The target is a hydrolase from the Terrabacteria group, and the sequence shown may be just one domain of the protein. The binding site runs along an exposed strand and across the neighbouring helices and loops, mixing hydrophobic patches with charged side chains.

Target sequence: MDVIDKKRLIVFLDSGDTLVDESTEVRDEDGIVVSADLIPGAAEMVKTLHSLGFTLALVADGDAQSFKNVLSQHRLHDYFDALIISELIKATKPSPRMFKAAIGALNGSEADFARTVMVGNNLSRDIKGANALGIISVFQSWTPRYPHTPADESEQPAYTISEPMQLIELVNRLEMELGAAETEGESSEPRKVRQERQERQERQAKGAGDHAAF

Starting design, a 64-residue minibinder: VKIVEFSAEALTREDLFELIDAIISGNLEKFEELDIDVDEFEEVLKERGLEEEEEAKEAIEKLR

Predicted starting complex, target first:
């Protein structure tokens, strides 16, 4: 008997200025990040998402070694189910390849984009890329480094947070909404149509009580 | 933790079916870009629950 059930919602997280404070990055002579500080609350957010049973993927532009270094520094590496890194994918956000690679790594289909959130601080990359695929876009507004005003509708986020821990309430609510929609979906179109046909036929036989239940 | 390179594991179900269709049609360019052998591809298909699909079986036979 499991204490915590696996969640339906999939969470994609950007790294720089979403989890990691880019202003604190220390680079070696080859330009590889060897250390950095996290944004306040970022470690707790990742660990809490994991403990609640959410599937996590990092979807980040940059060098694989840099992300390995920083995730290892903060002991966050193993909380992610997949790391999608632009150096290895040979594409960058907002290219759909980055988001498709994350879903593919999770053994999913494009139908799974509708149960996925992308959390990021860059409107023209993270938000635009997510919107184009029907991924739920969550703008992390913590940093002033990038624009906060959408340039057009493609950059309009579905939700906005200003600090990492605010994501927890949001994803819990979205998870509940998915559960409600999935339950209604199972009883709505295919089952509902069949059930309504059968109930119409049975109502003539019974003769009462229908408008309370139906 | 899965660290993902551009490979068959990074394909969505839809892209995987596009790859399968290309193989059946004799266009092997996408498959060759993945730099895997047919046994590895069959394992990916199995992981995805596709090993019994007629198109998937046809693609595997084409590669062998």
């Amino acid at each position: 008997m499991d204490v915590i059930d696996k969640k339906r919602l999939i969470v994609f997280l950007d790294s720089g200025d979403t989890l990691v404070d880019e202003s604190t990055e220390v680079r070696d002579e080859d330009g590889i990040v060897v250390s950095a500080d996290l944004i306040p609350g970022a470690a707790e957010m990742v660990k809490t998402l994991h403990s609640l049973g959410f599937t996590l993927a990092l979807v980040a532009d940059g060098d694989a070694q840099s992300f390995k270094n920083v995730l290892s520094q903060h002991r966050l590496h193993d909380y992610f189910d997949a790391l999608i890194i632009s150096e290895l994918i040979k594409a960058t956000k907002p290219s759909p390849r980055m988001f498709k690679a994350a879903i593919g790594a999770l053994n999913g289909s494009e139908a799974d984009f509708a149960r996925t959130v992308m959390v990021g601080n860059n409107l023209s990359r993270d938000i635009k890329g997510a919107n184009a695929l029907g991924i739920i876009s969550v703008f992390q507004s913590w940093t002033p480094r990038y624009p906060h005003t959408p340039a057009d509708e493609s950059e309009q986020p579905a939700y906005t947070i200003s600090e990492p821990m605010q994501l927890i309430e949001l994803v819990n609510r979205l998870e509940m909404e998915l559960g409600a929609a999935e339950t209604e979906g199972e009883s709505s179109e295919p089952r509902k149509v069949r059930q309504e046909r059968q109930e119409r036929q049975e109502r003539q036989a019974k003769g009462a009580g229908d408008h309370a239940a139906f | 933790v899965k660290i993902v390179e551009f490979s068959a594991e990074a394909l969505t179900r839809e892209d995987l079916f596009e790859l399968i269709d290309a193989i059946i049609s004799g266009n092997l360019e996408k498959f060759e870009e993945l730099d895997i052998d047919v046994d590895e591809f069959e394992e990916v298909l199995k992981e995805r629950g596709l090993e019994e699909e007629e198109e998937a079986k046809e693609a595997i036979e084409k590669l062998r």

The binder lays its N-terminal loop along the target's strand at Leu83, then crosses the helix carrying Arg97 and Lys100. Its first helix begins near the target's Glu110. All structures and binding effects here are computed estimates that only experiments could confirm. Each mutant is compared with the working design, the best one so far.

What happens with F6Y in the binder's N-terminal loop and K62E in its last helix?

Prediction: The pair greatly boosts binding. Tyr6 keeps phenylalanine's backbone hydrogen bonding with the target's Leu88 and its packing against Arg97, and adds contact with Ile89. An aromatic ring with a polar tip plausibly suits this partly greasy, partly charged patch. Position 62 makes no lasting target contact with either side chain, but the credit cannot be divided. Both edits enter the working design.

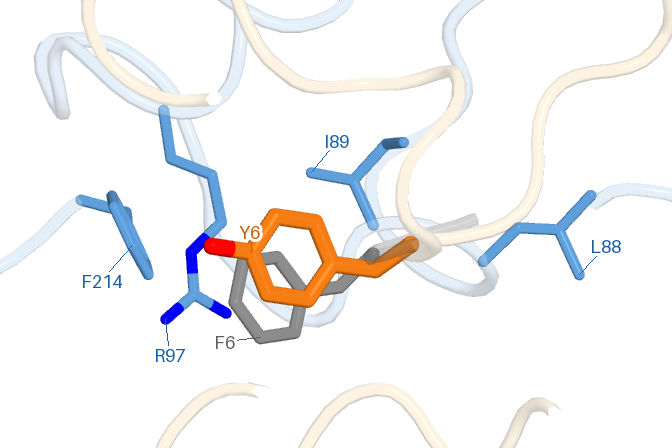
F6Y near the target's Leu88, Ile89 and Arg97, with the old side chain gray, the new one orange and target residues blue. Throughout, dashed lines are the polar contacts of just the one model drawn; the text goes by what most predictions agree on, which may be fewer bonds.

How does D15E, in the first helix, affect binding?

Prediction: It boosts binding. Asp15 forms a salt bridge with the target's Lys100, whereas Glu15, one carbon longer, pairs with Arg97. The backbone of the binder's Ala10 also gains a hydrogen bond to Arg97. This arrangement seems to outweigh some packing lost elsewhere, even though the target's like-charged Glu110 remains close. D15E is carried forward.

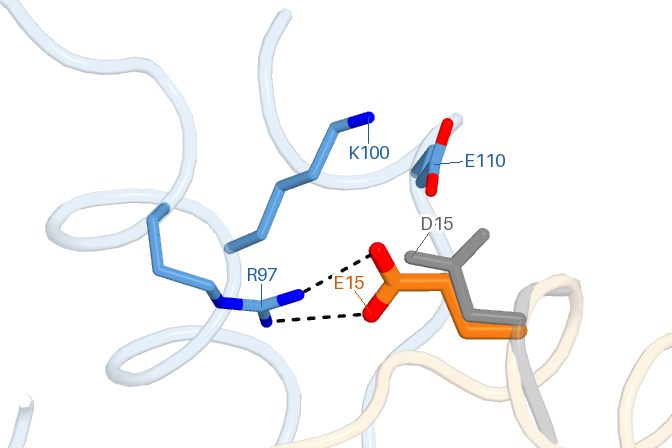
D15E with the target's Arg97, Lys100 and Glu110.

What about A10Y together with E53L, both in loops?

Prediction: Binding is greatly diminished. Ala10 rests on the target's Ala101, but Tyr10 lies against Ala105 and the pose shifts. Arg97 loses both its hydrogen bond to position 10 and its salt bridge with the binder's Glu15. The ring may be too bulky here, although E53L, which makes no stable contact, could also contribute. Neither edit is kept.

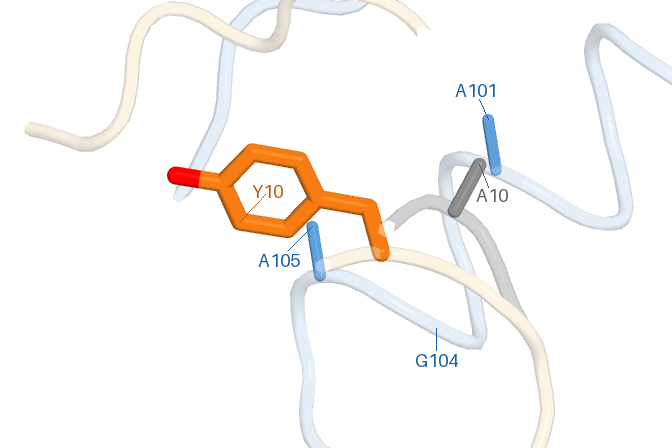
A10Y beside the target's Ala101, Gly104 and Ala105.

Suppose the edits are V4F and E53F?

Prediction: This mutant sharply diminishes binding. Val4 pairs its backbone with the target's Leu83 and nestles against Ile84, Ile89 and Ala105. Phe4 gives up the pairing and Ile89, while the binder's Lys2 loses its hold on Ala82 and Ala105. Phe53 only grazes the target. Crowding at position 4 is a plausible cause, and both edits are dropped.

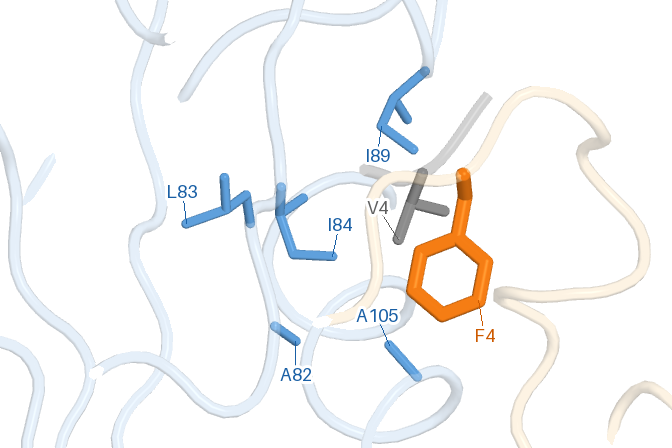
V4F among the target's Ala82, Leu83, Ile84, Ile89 and Ala105.

What does K2G do near the N-terminus?

Prediction: It diminishes binding. Lys2 pairs its backbone with the target's Asp81 and Leu83, packs against Ala82 and Ala105, and hydrogen bonds to the backbone of Ala105. Gly2 merely brushes Leu83. Removing the side chain and freeing the backbone probably loosens this end of the binder, so lysine stays.

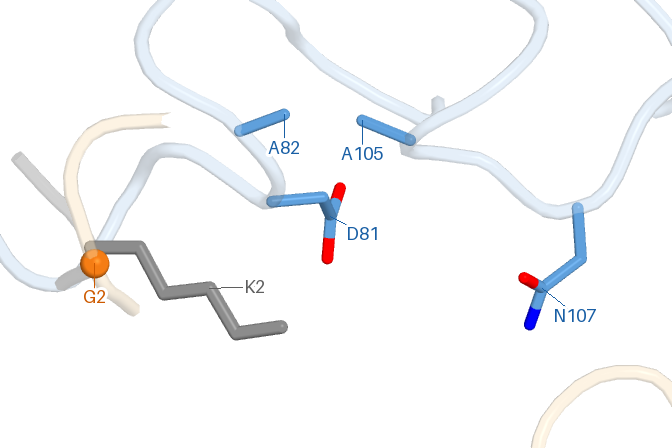
K2G near the target's Asp81, Ala82 and Ala105.

How do Y6F and A10F fare together?

Prediction: The combination diminishes binding. Phe6 retains backbone bonding with the target's Leu88 but moves from Ile89 and Arg97 to Lys90. Phe10 now touches those vacated residues while preserving alanine's contacts. The rings may be competing for one patch, though neither edit is tested alone. The working design keeps Tyr6 and Ala10.

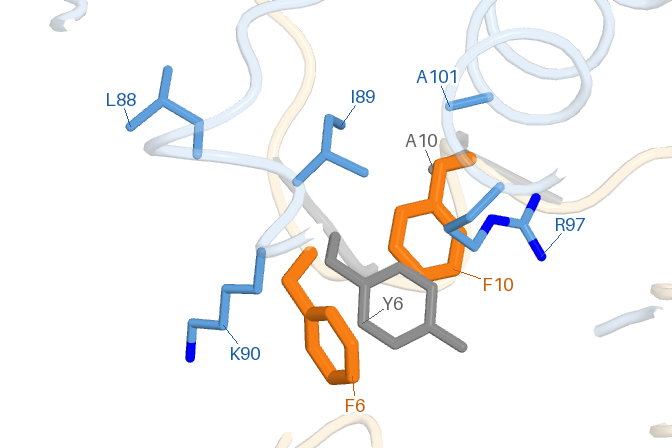
Y6F and A10F with the target's Leu88, Ile89, Lys90, Arg97 and Ala101.

What follows from L11N, just before the first helix?

Prediction: Binding is diminished severely, and the mutant has no reliable modelled pose. Leu11 only skims the target's Arg97 and Gly104, so its contacts do not explain the loss. Perhaps its hydrophobic side chain supports the binder's own shape in a way polar asparagine cannot. Leucine is retained.

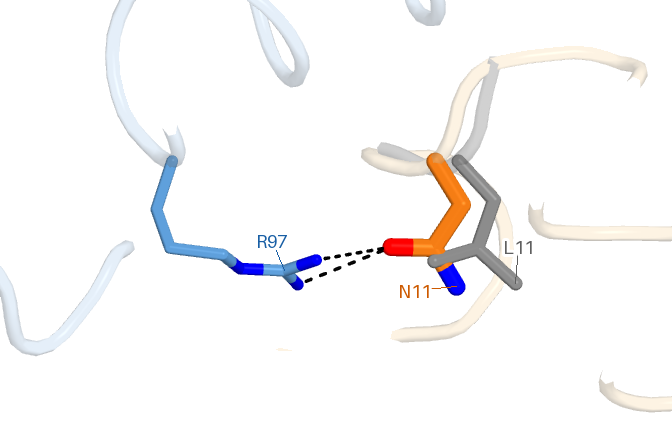
L11N near the target's Arg97.

What does the large aromatic side chain of K2W bring?

Prediction: It diminishes binding. Trp2 still pairs with the target's Leu83 and packs against Ala105. However, it loses lysine's backbone bonding with Asp81, the contact with Ala82 and the hydrogen bond to Ala105. A rigid ring apparently cannot stand in for a flexible chain ending in an amine, and the edit is discarded.

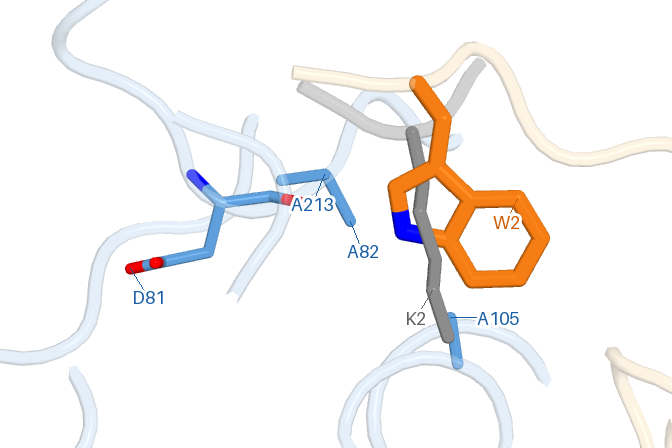
K2W with the target's Asp81, Ala82 and Ala105.

What if E5K in the loop is combined with E15D in the first helix?

Prediction: Together they strongly diminish binding. Asp15 returns to the target's Lys100, and Arg97 loses both the salt bridge and its hydrogen bond to the binder's Ala10. This agrees with the earlier preference for Glu15. Position 5 only grazes Leu88 and Ile89 with either charge, so its share is unclear. Neither edit goes forward.

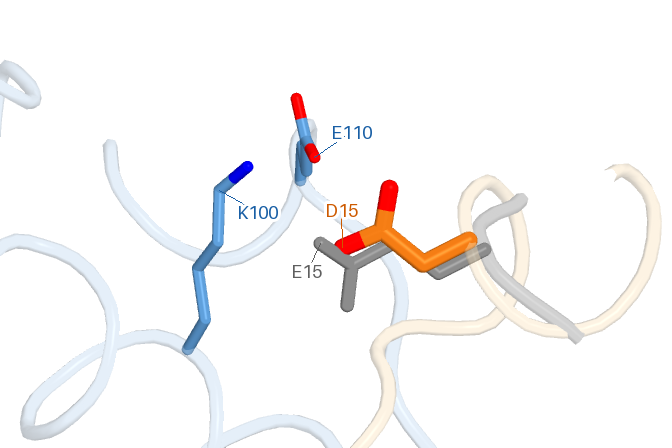
E15D beside the target's Lys100 and Glu110.

How does the binder respond to K2M with E47K, in its third helix?

Prediction: The response is diminished binding. Met2 preserves the backbone pairing with the target's Asp81 and Leu83 and still packs against Ala105. Like glycine and tryptophan, though, it lacks the Ala82 contact and the hydrogen bond to Ala105, which suggests that these matter. Lys47 loses glutamate's faint touch on Asn107 and may share the blame. Both edits are set aside.

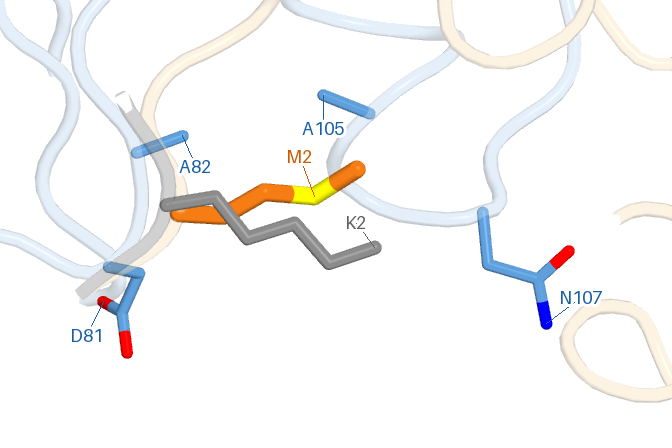
K2M near the target's Asp81, Ala82, Ala105 and Asn107.

What comes of Y6D in the loop plus R48Y in the third helix?

Prediction: Binding is heavily diminished. Small, charged Asp6 loses tyrosine's hold on the target's Leu88, Ile89 and Arg97. Tyr48 keeps arginine's hydrogen bond to the Gly104 backbone and still touches Asn107, but no longer hydrogen bonds to Asn107 or packs against Gly104. Either loss could be costly, and the working design stands.

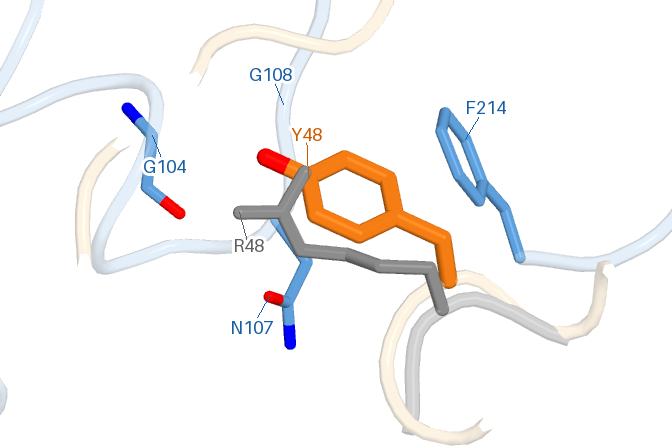
R48Y with the target's Gly104, Asn107 and Gly108.

What is the effect of E5S in the loop with E14K in the first helix?

Prediction: These edits greatly diminish binding. Glu14 packs against the target's Ser109 and Glu110 and hydrogen bonds to the Glu110 backbone, whereas Lys14 keeps only the packing against Glu110. Ser5, like glutamate, scarcely reaches the target, yet the binder's Val1 and Val4 lose some packing. The mutant is dropped.

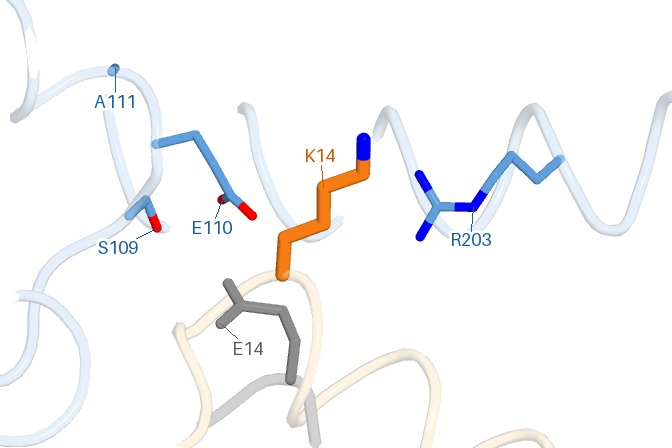
E14K near the target's Ser109, Glu110 and Ala111.

And E14K by itself?

Prediction: Alone, it diminishes binding, though less than the pair does. Lysine removes a like-charge pairing with the target's Glu110, but forms no salt bridge in return. It touches Glu110 and Arg203 while losing Ser109 and the hydrogen bond to the Glu110 backbone. That bond may be worth more than relief from repulsion, so Glu14 remains.

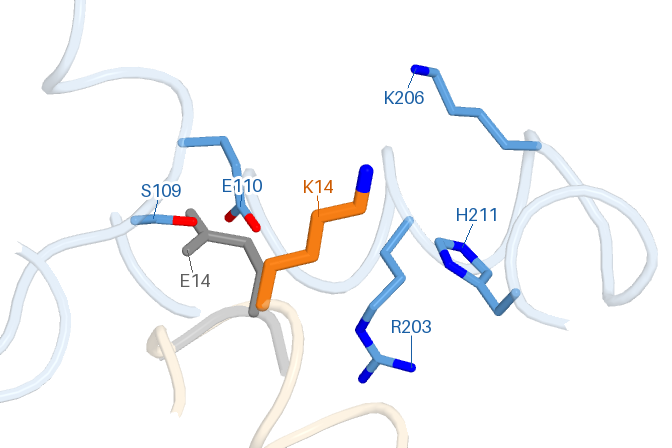
E14K with the target's Ser109, Glu110 and Arg203.

How does A10L, on its own, change things?

Prediction: It diminishes binding by a large margin. Leu10 keeps alanine's contacts with the target's Arg97 and Ala101 and adds Ala105. Farther along, however, the binder's Val1 loses Phe80, and both Val1 and Lys2 lose Ala82. Extra bulk may disturb how the loop sits, a reading consistent with the Tyr10 and Phe10 mutants. Alanine stays.

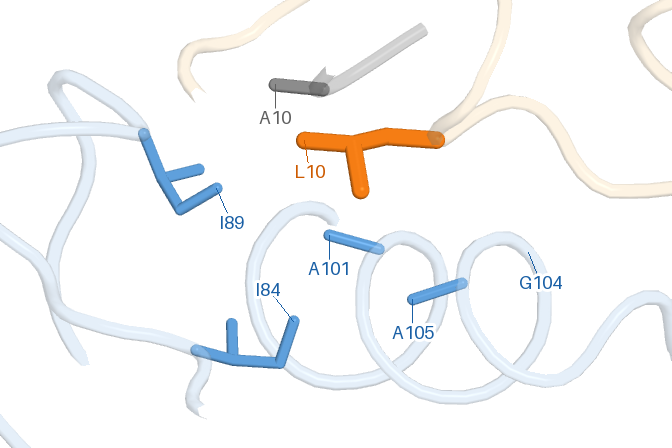
A10L among the target's Ile84, Ile89, Ala101, Gly104 and Ala105.

What does I3M do in the N-terminal loop?

Prediction: Binding is essentially unchanged. Ile3 packs only against the target's Leu83, while the longer Met3 also reaches Ala64, Phe67, Lys68, Ile85 and Leu88. Meanwhile the binder's Lys2 loses Ala82 and its hydrogen bonds with Asp81 and Ala105. Gains and losses may cancel, and the working design keeps isoleucine.

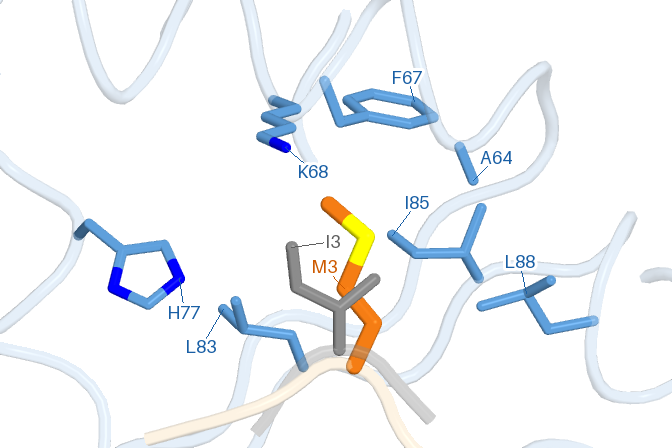
I3M with the target's Ala64, Phe67, Lys68, Leu83, Ile85 and Leu88.

What about T12S and E14M, around the start of the first helix?

Prediction: They diminish binding. Ser12 keeps threonine's hydrogen bond to the target's Glu110 but, lacking the methyl group, stops packing against Lys100 and Glu110. Met14, like Lys14, loses Ser109 and the bond to the Glu110 backbone. The binder's Ala10 and Glu15 also release Arg97, and a new salt bridge to it from the binder's Glu33 apparently cannot compensate. Neither edit is adopted.

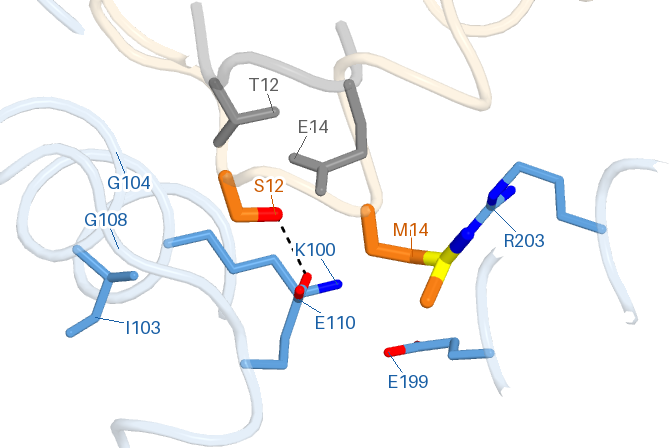
T12S and E14M near the target's Lys100, Ile103, Gly108 and Glu110.

What happens when V4F is made alone?

Prediction: Binding is sharply diminished. Phe4 keeps the backbone pairing with the target's Leu83 this time, but trades Ile89 for Ala82. The binder's Val1 and Lys2 both lose Ala82, and Lys2 loses its pairing with Asp81. V4F thus does harm without E53F, probably because the ring crowds a space that suits valine. The edit is not kept.

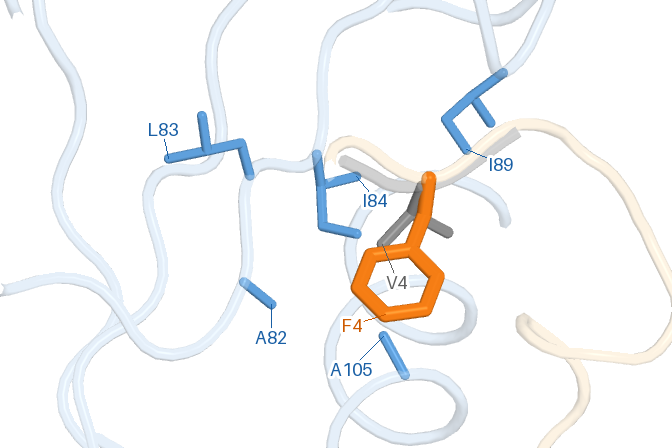
V4F beside the target's Ala82, Leu83, Ile84, Ile89 and Ala105.

The best design overall carries F6Y, D15E and K62E. It is predicted to boost binding greatly over the starting design, and its interface is modelled with confidence.

Final sequence: VKIVEYSAEALTREELFELIDAIISGNLEKFEELDIDVDEFEEVLKERGLEEEEEAKEAIEELR

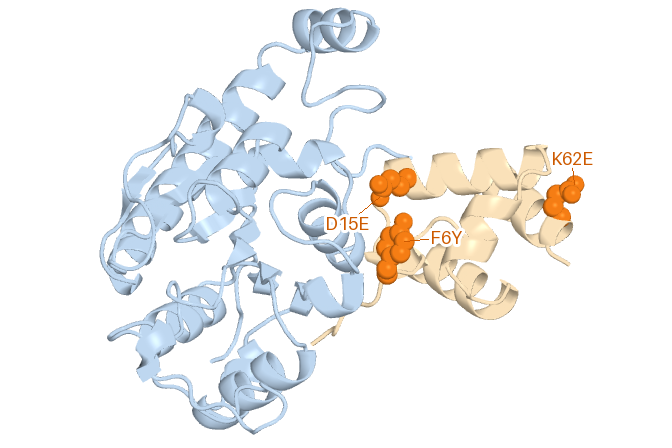
The final complex, with the target pale blue, the binder pale orange and side chains that differ from the start as orange spheres.

For this target, the predictions favor an extended binder segment whose backbone pairs with the target's Asp81, Leu83 and Leu88. Along it, they favor lysine at binder position 2 to reach the target's Ala105 backbone, compact valine at 4, and an aromatic ring at 6, with tyrosine in the best design. Position 3 tolerates isoleucine or methionine, while 10 does best as small alanine and 11 as hydrophobic leucine.

Around the first helix, the predictions favor Glu14 bonding to the target's Glu110 backbone and Glu15 reaching its Arg97. The binder's Thr12 and Arg48 also carry the interface, though each is changed only alongside another edit. They argue against bulk at 4 or 10, replacing Lys2, making 11 polar, shortening Glu15, and reversing the charge at 14 simply because an acidic target residue lies nearby.